A minibinder series against UPF0125 protein BA177_10230

The starting design was a helical minibinder of 69 residues, lying across strands and loops of its target, the gammaproteobacterial UPF0125 protein BA177_10230. All structures and outcomes here were computed, and none was checked experimentally.

Target: MSDDATVDLEVEVVFALPDRQVLKAVTVPAGSSVDDAIDQSAIRALFPDIDLNVLATGVWGQPVKRSQLLRNGDRVEIYRSLLMDPREARRQLAEHGRAMGQKPADP

Starting design: SPAIRAAAERLARRYFESVAEERGDDNELVERAVELLIRSGMMILFLYPGDEAAGRMVARTLLDRYFGR

The predicted pose of the binder on its target:
């Protein structure tokens, strides 16, 4: 029942910034991990100013370790880090009274 | 496109509302989560949705990660 060497998986890898979103379809061998799919996608080359290796990952919303093995149809999600804790951001916005409707610059 | 972004926002809000109800969060937290999603660029997670269970799981993970108690 171990026949994974002959089966390829079709998976996706996604990462986004406010002004740029990337979703890469990749083919990897059965037995490949989340980290393998990220490597195969070459998505790091598209974001040279960001160390994607330190960011949290998930599969269809479920947080997973990069060693997690993939299944066909998985979408690997890389979650960007926020510049500050959401609770702190919420407090600072309330203190300043500034609406988030201003046009923030965020690469 | 602005229309696609608006549709994704609407979908994300529906998932956040459903998860927030399960968590016992109020509606104000849902609006803050939608605003954070827009600011962070993670709206793409709802532009190319999987099934409904996946959309709810994404919403739960984002709420737990950024608005956990």
């Amino acid at each position: 029942m171990s026949d994974d060497a002959t089966v390829d998986l079709e998976v996706e890898v996604v990462f986004a910034l406010p002004d740029r979103q990337v979703l890469k379809a990749v083919t990897v061998p059965a037995g490949s991990s989340v980290d393998d799919a990220i490597d195969q996608s070459a998505i790091r080359a598209l974001f040279p100013d960001i160390d994607l290796n330190v960011l949290a990952t998930g599969v269809w919303g479920q947080p997973v370790k990069r060693s997690q093995l993939l299944r066909n149809g998985d979408r690997v999600e890389i979650y960007r880090s926020l510049l500050m804790d959401p609770r702190e951001a919420r407090r600072q916005l309330a203190e300043h009274g500034r609406a988030m409707g201003q046009k923030p610059a965020d690469p | 496109s602005p229309a696609i972004r608006a549709a994704a926002e609407r979908l994300a809000r529906r998932y956040f509302e459903s998860v927030a109800e399960e968590r016992g969060d109020d509606n104000e937290l849902v609006e803050r989560a939608v605003e954070l999603l827009i600011r962070s660029g993670m709206m793409i997670l709802f532009l190319y949705p999987g099934d409904e269970a996946a959309g709810r799981m994404v919403a739960r993970t984002l709420l737990d990660r950024y608005f956990g108690r």

The binder's third helix met the strands, with Ile44 against target Val14 and Gln21, and Leu45 against target Glu77 and nearby Tyr79. Binder Leu45 and Tyr48 made backbone hydrogen bonds to target Arg75. The fourth helix followed the target loop from Trp60 to Pro63, and the second and fourth helices both reached target Arg80 and Leu82. This was the first reference, meaning the best design so far, on which each variant was built.

1. With A54D, the binder's predicted affinity fell. Ala54, in the fourth helix, had rested on target Trp60, and the variant could not be placed reliably. Burying a carboxylate against that ring was probably costly.

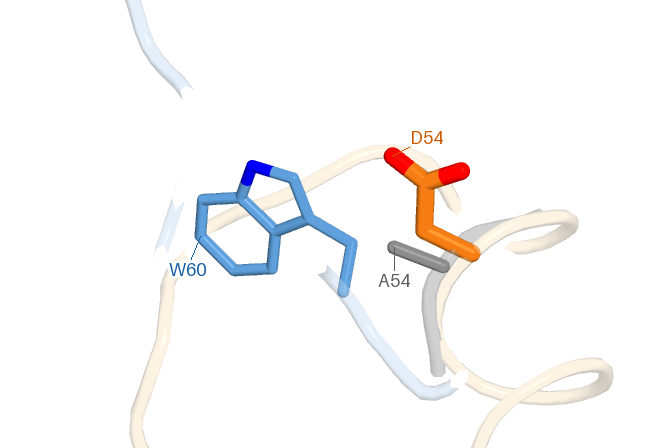
A54D overlaid on the earlier pose beside target Trp60, with the old side chain gray, the new one orange and the target blue. Each close-up shows one of several predicted models, with close polar atoms joined by dashes; the text goes by what most predictions agree on, which may be fewer bonds.

2. Following V58R, the modelled complex was far less stable. Binder Val58 had lain against target Gly61, and no dependable arrangement remained. So close an approach to the loop's backbone likely left little room for a long, charged side chain.

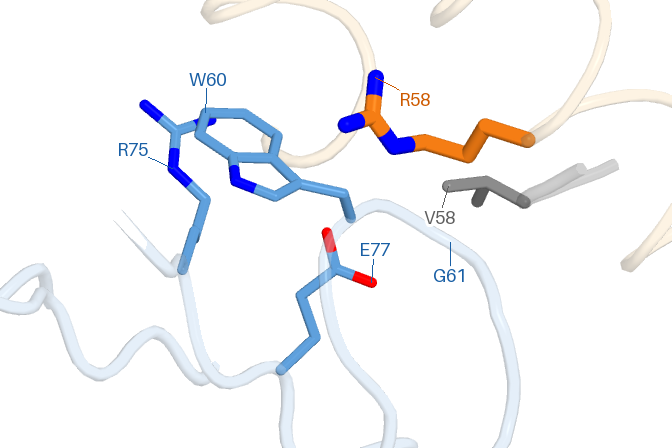
V58R with target Trp60, Gly61, Arg75 and Glu77.

3. The design combining R32Q and Y66R was predicted to bind far less strongly than the reference. Binder Arg32 had lacked a steady contact, whereas Tyr66 had touched target Leu82 and hydrogen-bonded to the Arg80 backbone. The variant's placement was uncertain. Losing the tyrosine seemed the likelier cause, but neither substitution was isolated.

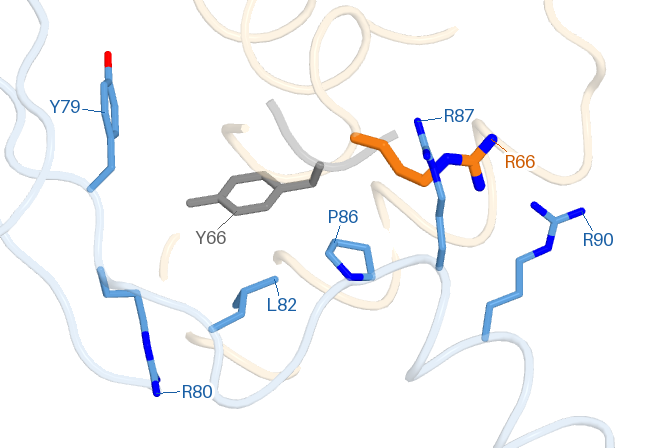
Y66R on the earlier pose, near target Tyr79, Arg80 and Leu82.

4. When the binder carried I4A, its computed affinity rose sharply. Neither residue at this first-helix position held a target contact. Binder Leu45 gained packing against target Val14, but how the distant alanine helped was unclear. This design became the reference.

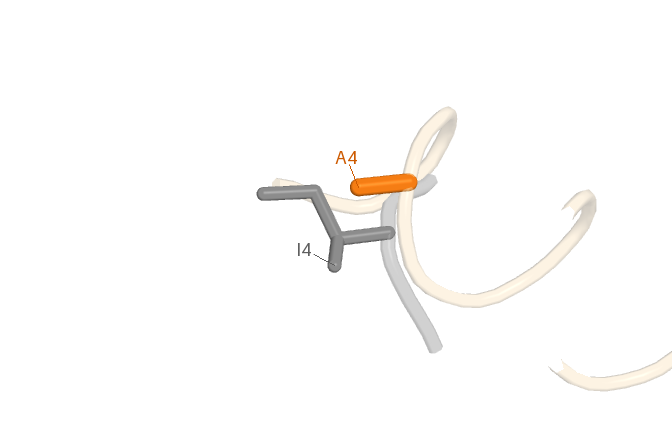
I4A, with no target residue near enough to draw.

5. After S18E, the complex was predicted to be less stable. Neither serine nor glutamate at this first-helix site consistently touched the target, so the contacts offered no explanation.

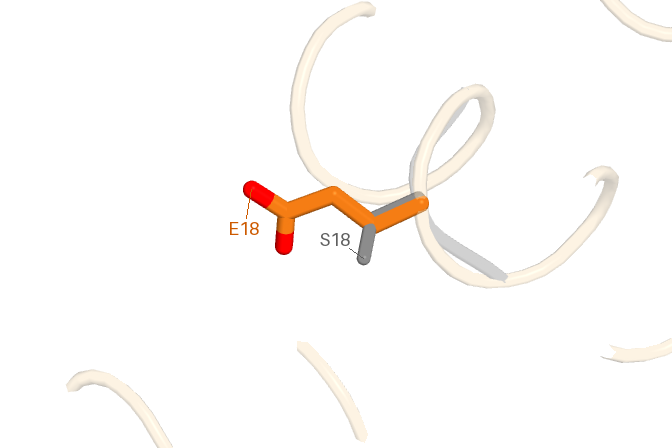
S18E, with the old binder on the new pose and no target residue nearby.

6. Modelled binding of the V58W design was far weaker than the reference's. Valine's fit against target Gly61 gave way to an uncertain placement. Since aromatic tryptophan fared like charged arginine, size was the likely shared problem.

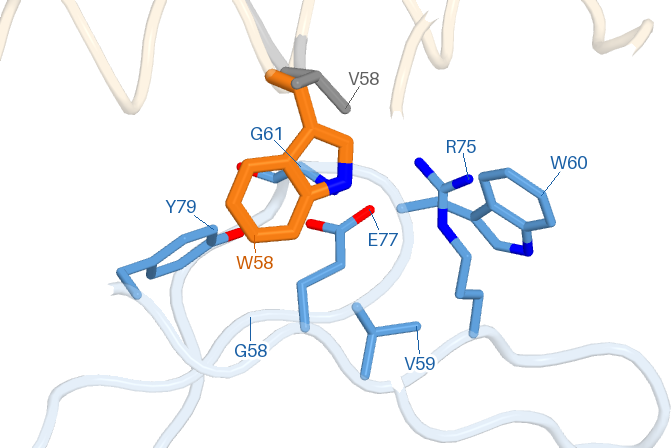
V58W on the earlier pose, near target Trp60, Gly61, Glu77 and Tyr79.

7. With R39E, expected affinity dropped steeply. Arg39, in the binder's second helix, had only grazed target Pro18, yet the variant found no convincing orientation. That contact explained little, though charge reversal may have been unfavorable against an acidic target.

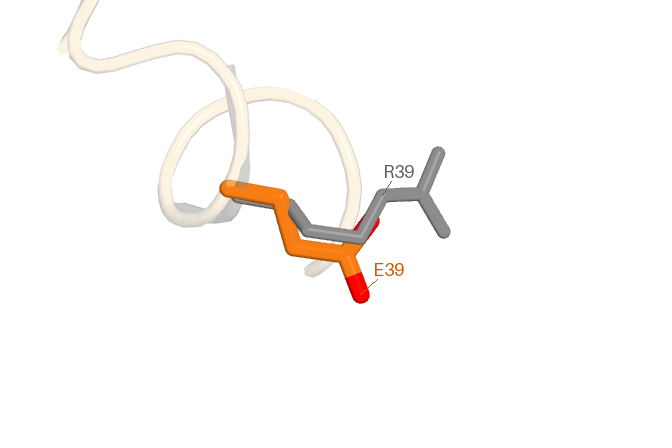
R39E on the earlier pose, with no target residue in drawing range.

8. Following L45V and Y66F, the computed complex was much less stable and its geometry unreliable. Binder Leu45 had contacted target Val14, Glu77 and Arg75, while Tyr66 had bonded to the target's Arg80 backbone. Valine shortened one side chain and phenylalanine removed the other's hydroxyl; either could have been responsible.

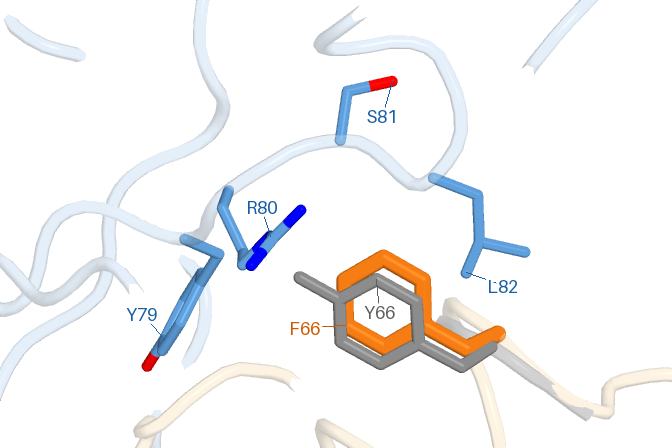
Y66F on the earlier pose, beside target Tyr79 through Leu82.

9. The L62Y design was expected to bind much more weakly than the reference. Leu62, in the fourth helix, had just brushed target Tyr79, and the variant had no trustworthy placement. A larger ring may have crowded the interface or the binder's own helices.

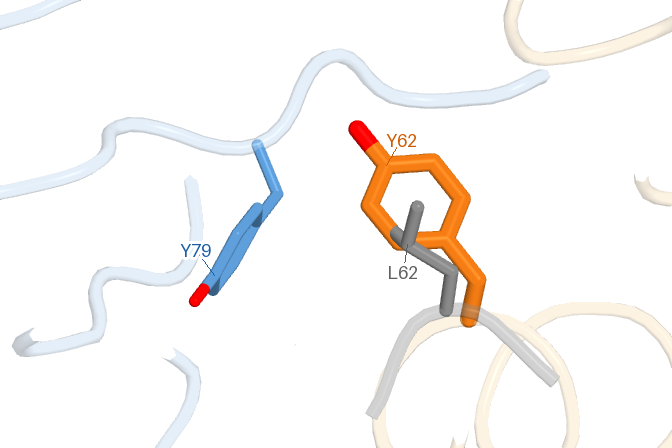
L62Y on the earlier pose, beside target Tyr79.

10. When the binder carried L36M and Y48Q, its predicted affinity rose. Gln48 kept the backbone hydrogen bond to target Arg75 but gave up tyrosine's packing against Leu23, and Met36 did not hold leucine's contact with target Leu82. These losses did not explain the gain, and neither substitution could be credited alone. Both entered the reference.

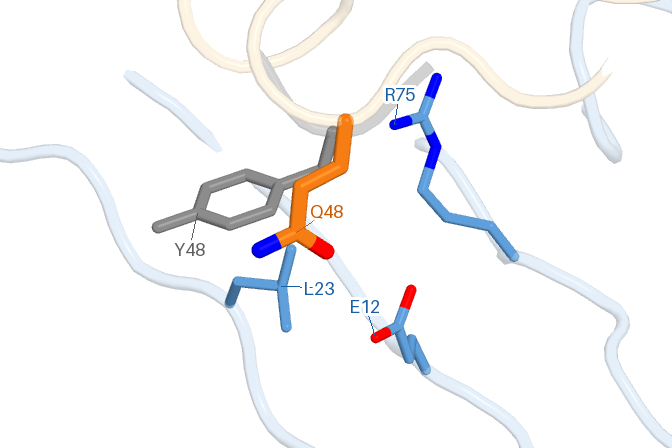
Y48Q with target Glu12, Leu23 and Arg75, the old binder overlaid on the new pose.

11. After I44V, the modelled complex was far less stable. Valine still reached target Val14 but lost Gln21. Contacts gained by binder Met36 with target Leu82, and by binder Ser40 and Met42 with target Arg80, did not compensate, suggesting that isoleucine's extra carbon mattered for covering the strands.

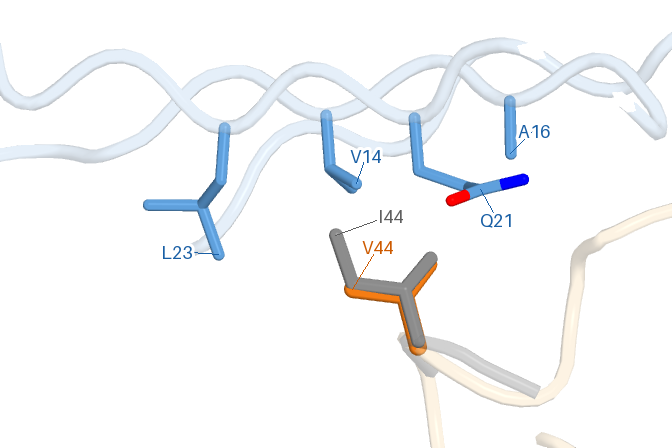
I44V with target Val14, Ala16, Gln21 and Leu23.

12. The S18E design, now built with Met36 and Gln48, was predicted to bind more strongly than the reference, and replaced it. Position 18 again had no steady target contact before or after. The reversal from design 5 may have reflected the changed background, but the contacts left it unexplained.

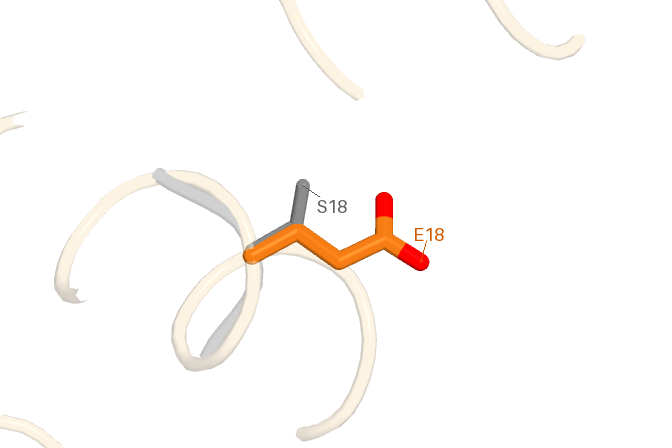
S18E, with the old binder superposed on the new pose and no target residue close by.

13. With L45F, computed affinity fell. Phenylalanine kept the contacts with target Val14, Glu77 and Arg75 and added Tyr79. Binder Ile44, Leu47 and Leu62 also gained contacts, while Met57 lost target Gln62. The ring perhaps shifted the binder at the expense of its fit along that loop.

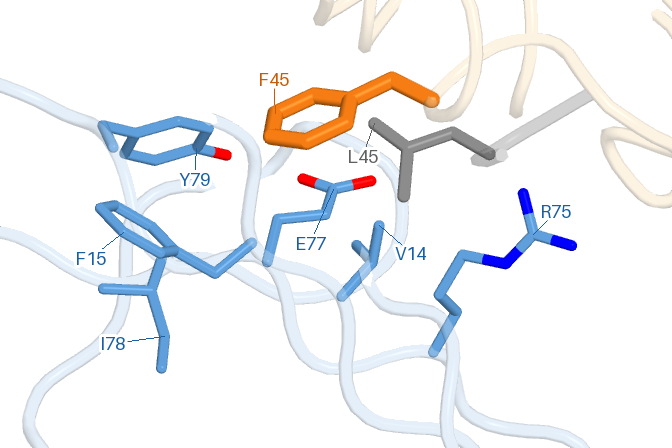
L45F with target Val14, Arg75, Glu77 and Tyr79.

14. Following G41M, the predicted complex was much less stable, with no well-defined arrangement. Gly41, in a binder loop, had skimmed target Ala16, Leu17, Pro18 and Gln21. Methionine probably lacked room there, or disturbed a turn suited to glycine.

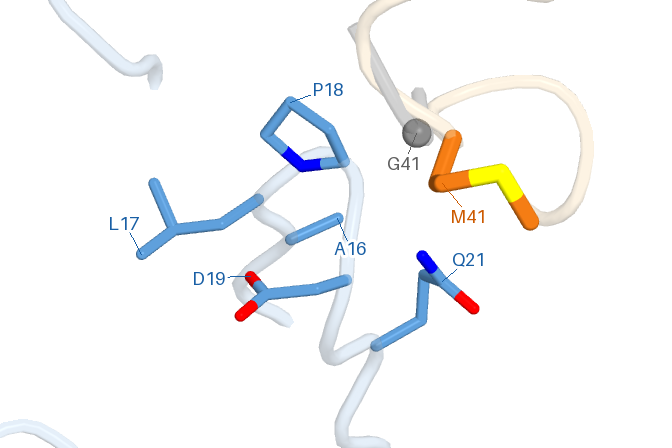
G41M on the earlier pose, near target Ala16, Leu17, Pro18 and Gln21.

15. For the design pairing R39E with L45V, modelled binding was far weaker than the reference's. Binder Arg39 had lightly touched target Pro18, and Leu45 had sat against target Val14 and Glu77; the variant's position was unresolved. R39E had already been damaging alone, so valine's share remained unknown.

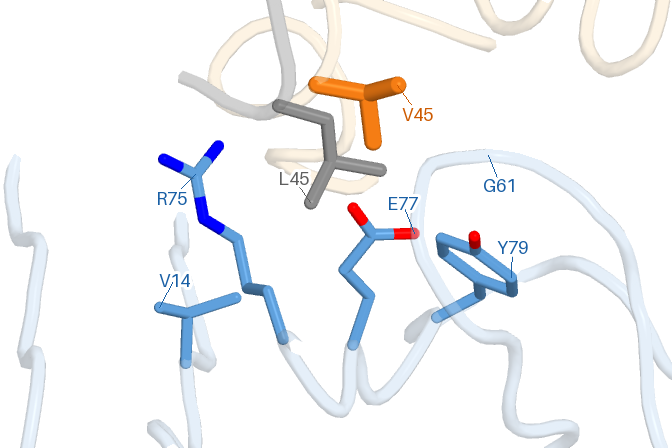
L45V with target Val14, Arg75, Glu77 and Tyr79.

16. When the binder carried M57F, its expected affinity fell sharply. Met57 had stretched along target Gly61 and Gln62, and no reliable fit survived. A rigid ring presumably followed this loop less well than flexible methionine.

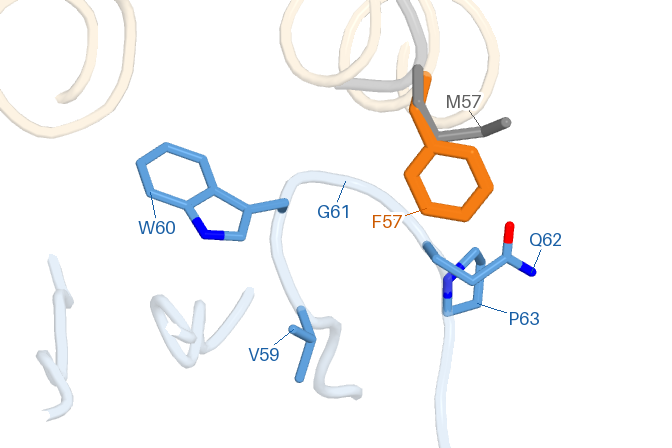
M57F on the earlier pose, beside target Val59 through Pro63.

17. After T61R, the computed complex was far less stable. Binder Thr61 had hydrogen-bonded to the backbone of target Gly61 and leaned on Tyr79. The variant could not be positioned with confidence, probably because arginine was too long to reproduce that close interaction.

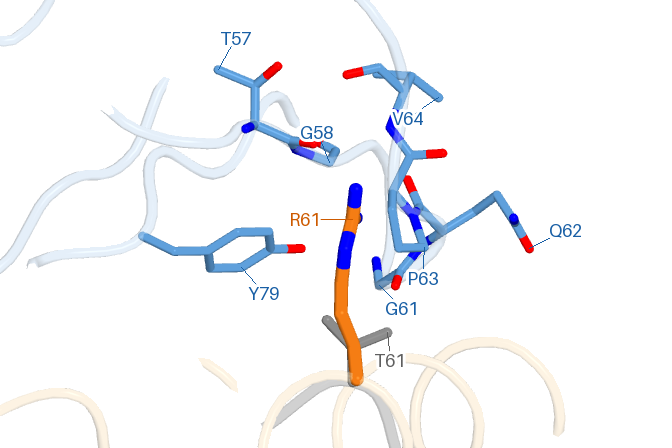
T61R on the earlier pose, near target Gly61, Pro63 and Tyr79.

18. The L45Q design was predicted to bind far less strongly than the reference. Leucine's packing against target Val14 and Glu77 gave way to an uncertain orientation. A polar amide likely suited this site poorly; together with L45F, this suggested that both shape and hydrophobicity counted.

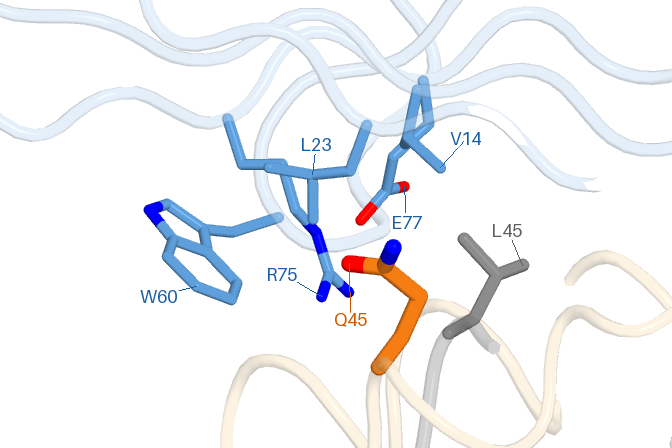
L45Q on the earlier pose, near target Val14, Arg75 and Glu77.

Design 12 was the best overall, carrying I4A, S18E, L36M and Y48Q, with predicted binding far stronger than at the start. In its confidently modelled interface, binder Met36 did reach target Leu82, and binder Arg65 lay against target Tyr79.

Final design: SPAARAAAERLARRYFEEVAEERGDDNELVERAVEMLIRSGMMILFLQPGDEAAGRMVARTLLDRYFGR

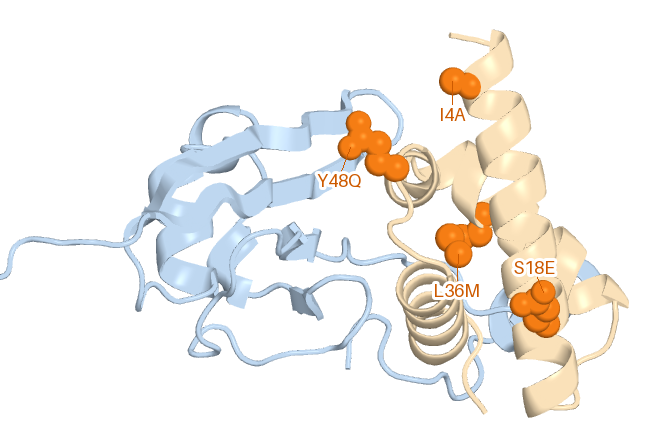
The final complex, with the target pale blue, the binder pale orange and side chains differing from the start as orange spheres.

The predictions favored a close aliphatic fit over the target's strands around Val14, supplied by binder Ile44 and Leu45, with glycine at 41. Along the target's Trp60 loop they favored compact Ala54 and Val58, flexible Met57 and hydrogen-bonding Thr61 on the binder. Hydrogen bonds to target Arg75 and Arg80 completed the interface, although binder Tyr66, one partner of Arg80, was never changed alone. Gains came at the margins or away from the target, and Glu18 helped in only one background. The changes to avoid, by these predictions, were extra bulk at binder positions 41, 57, 58, 61 and 62, acidic residues at 39 and 54, a shorter side chain at 44, and a polar or aromatic one at 45.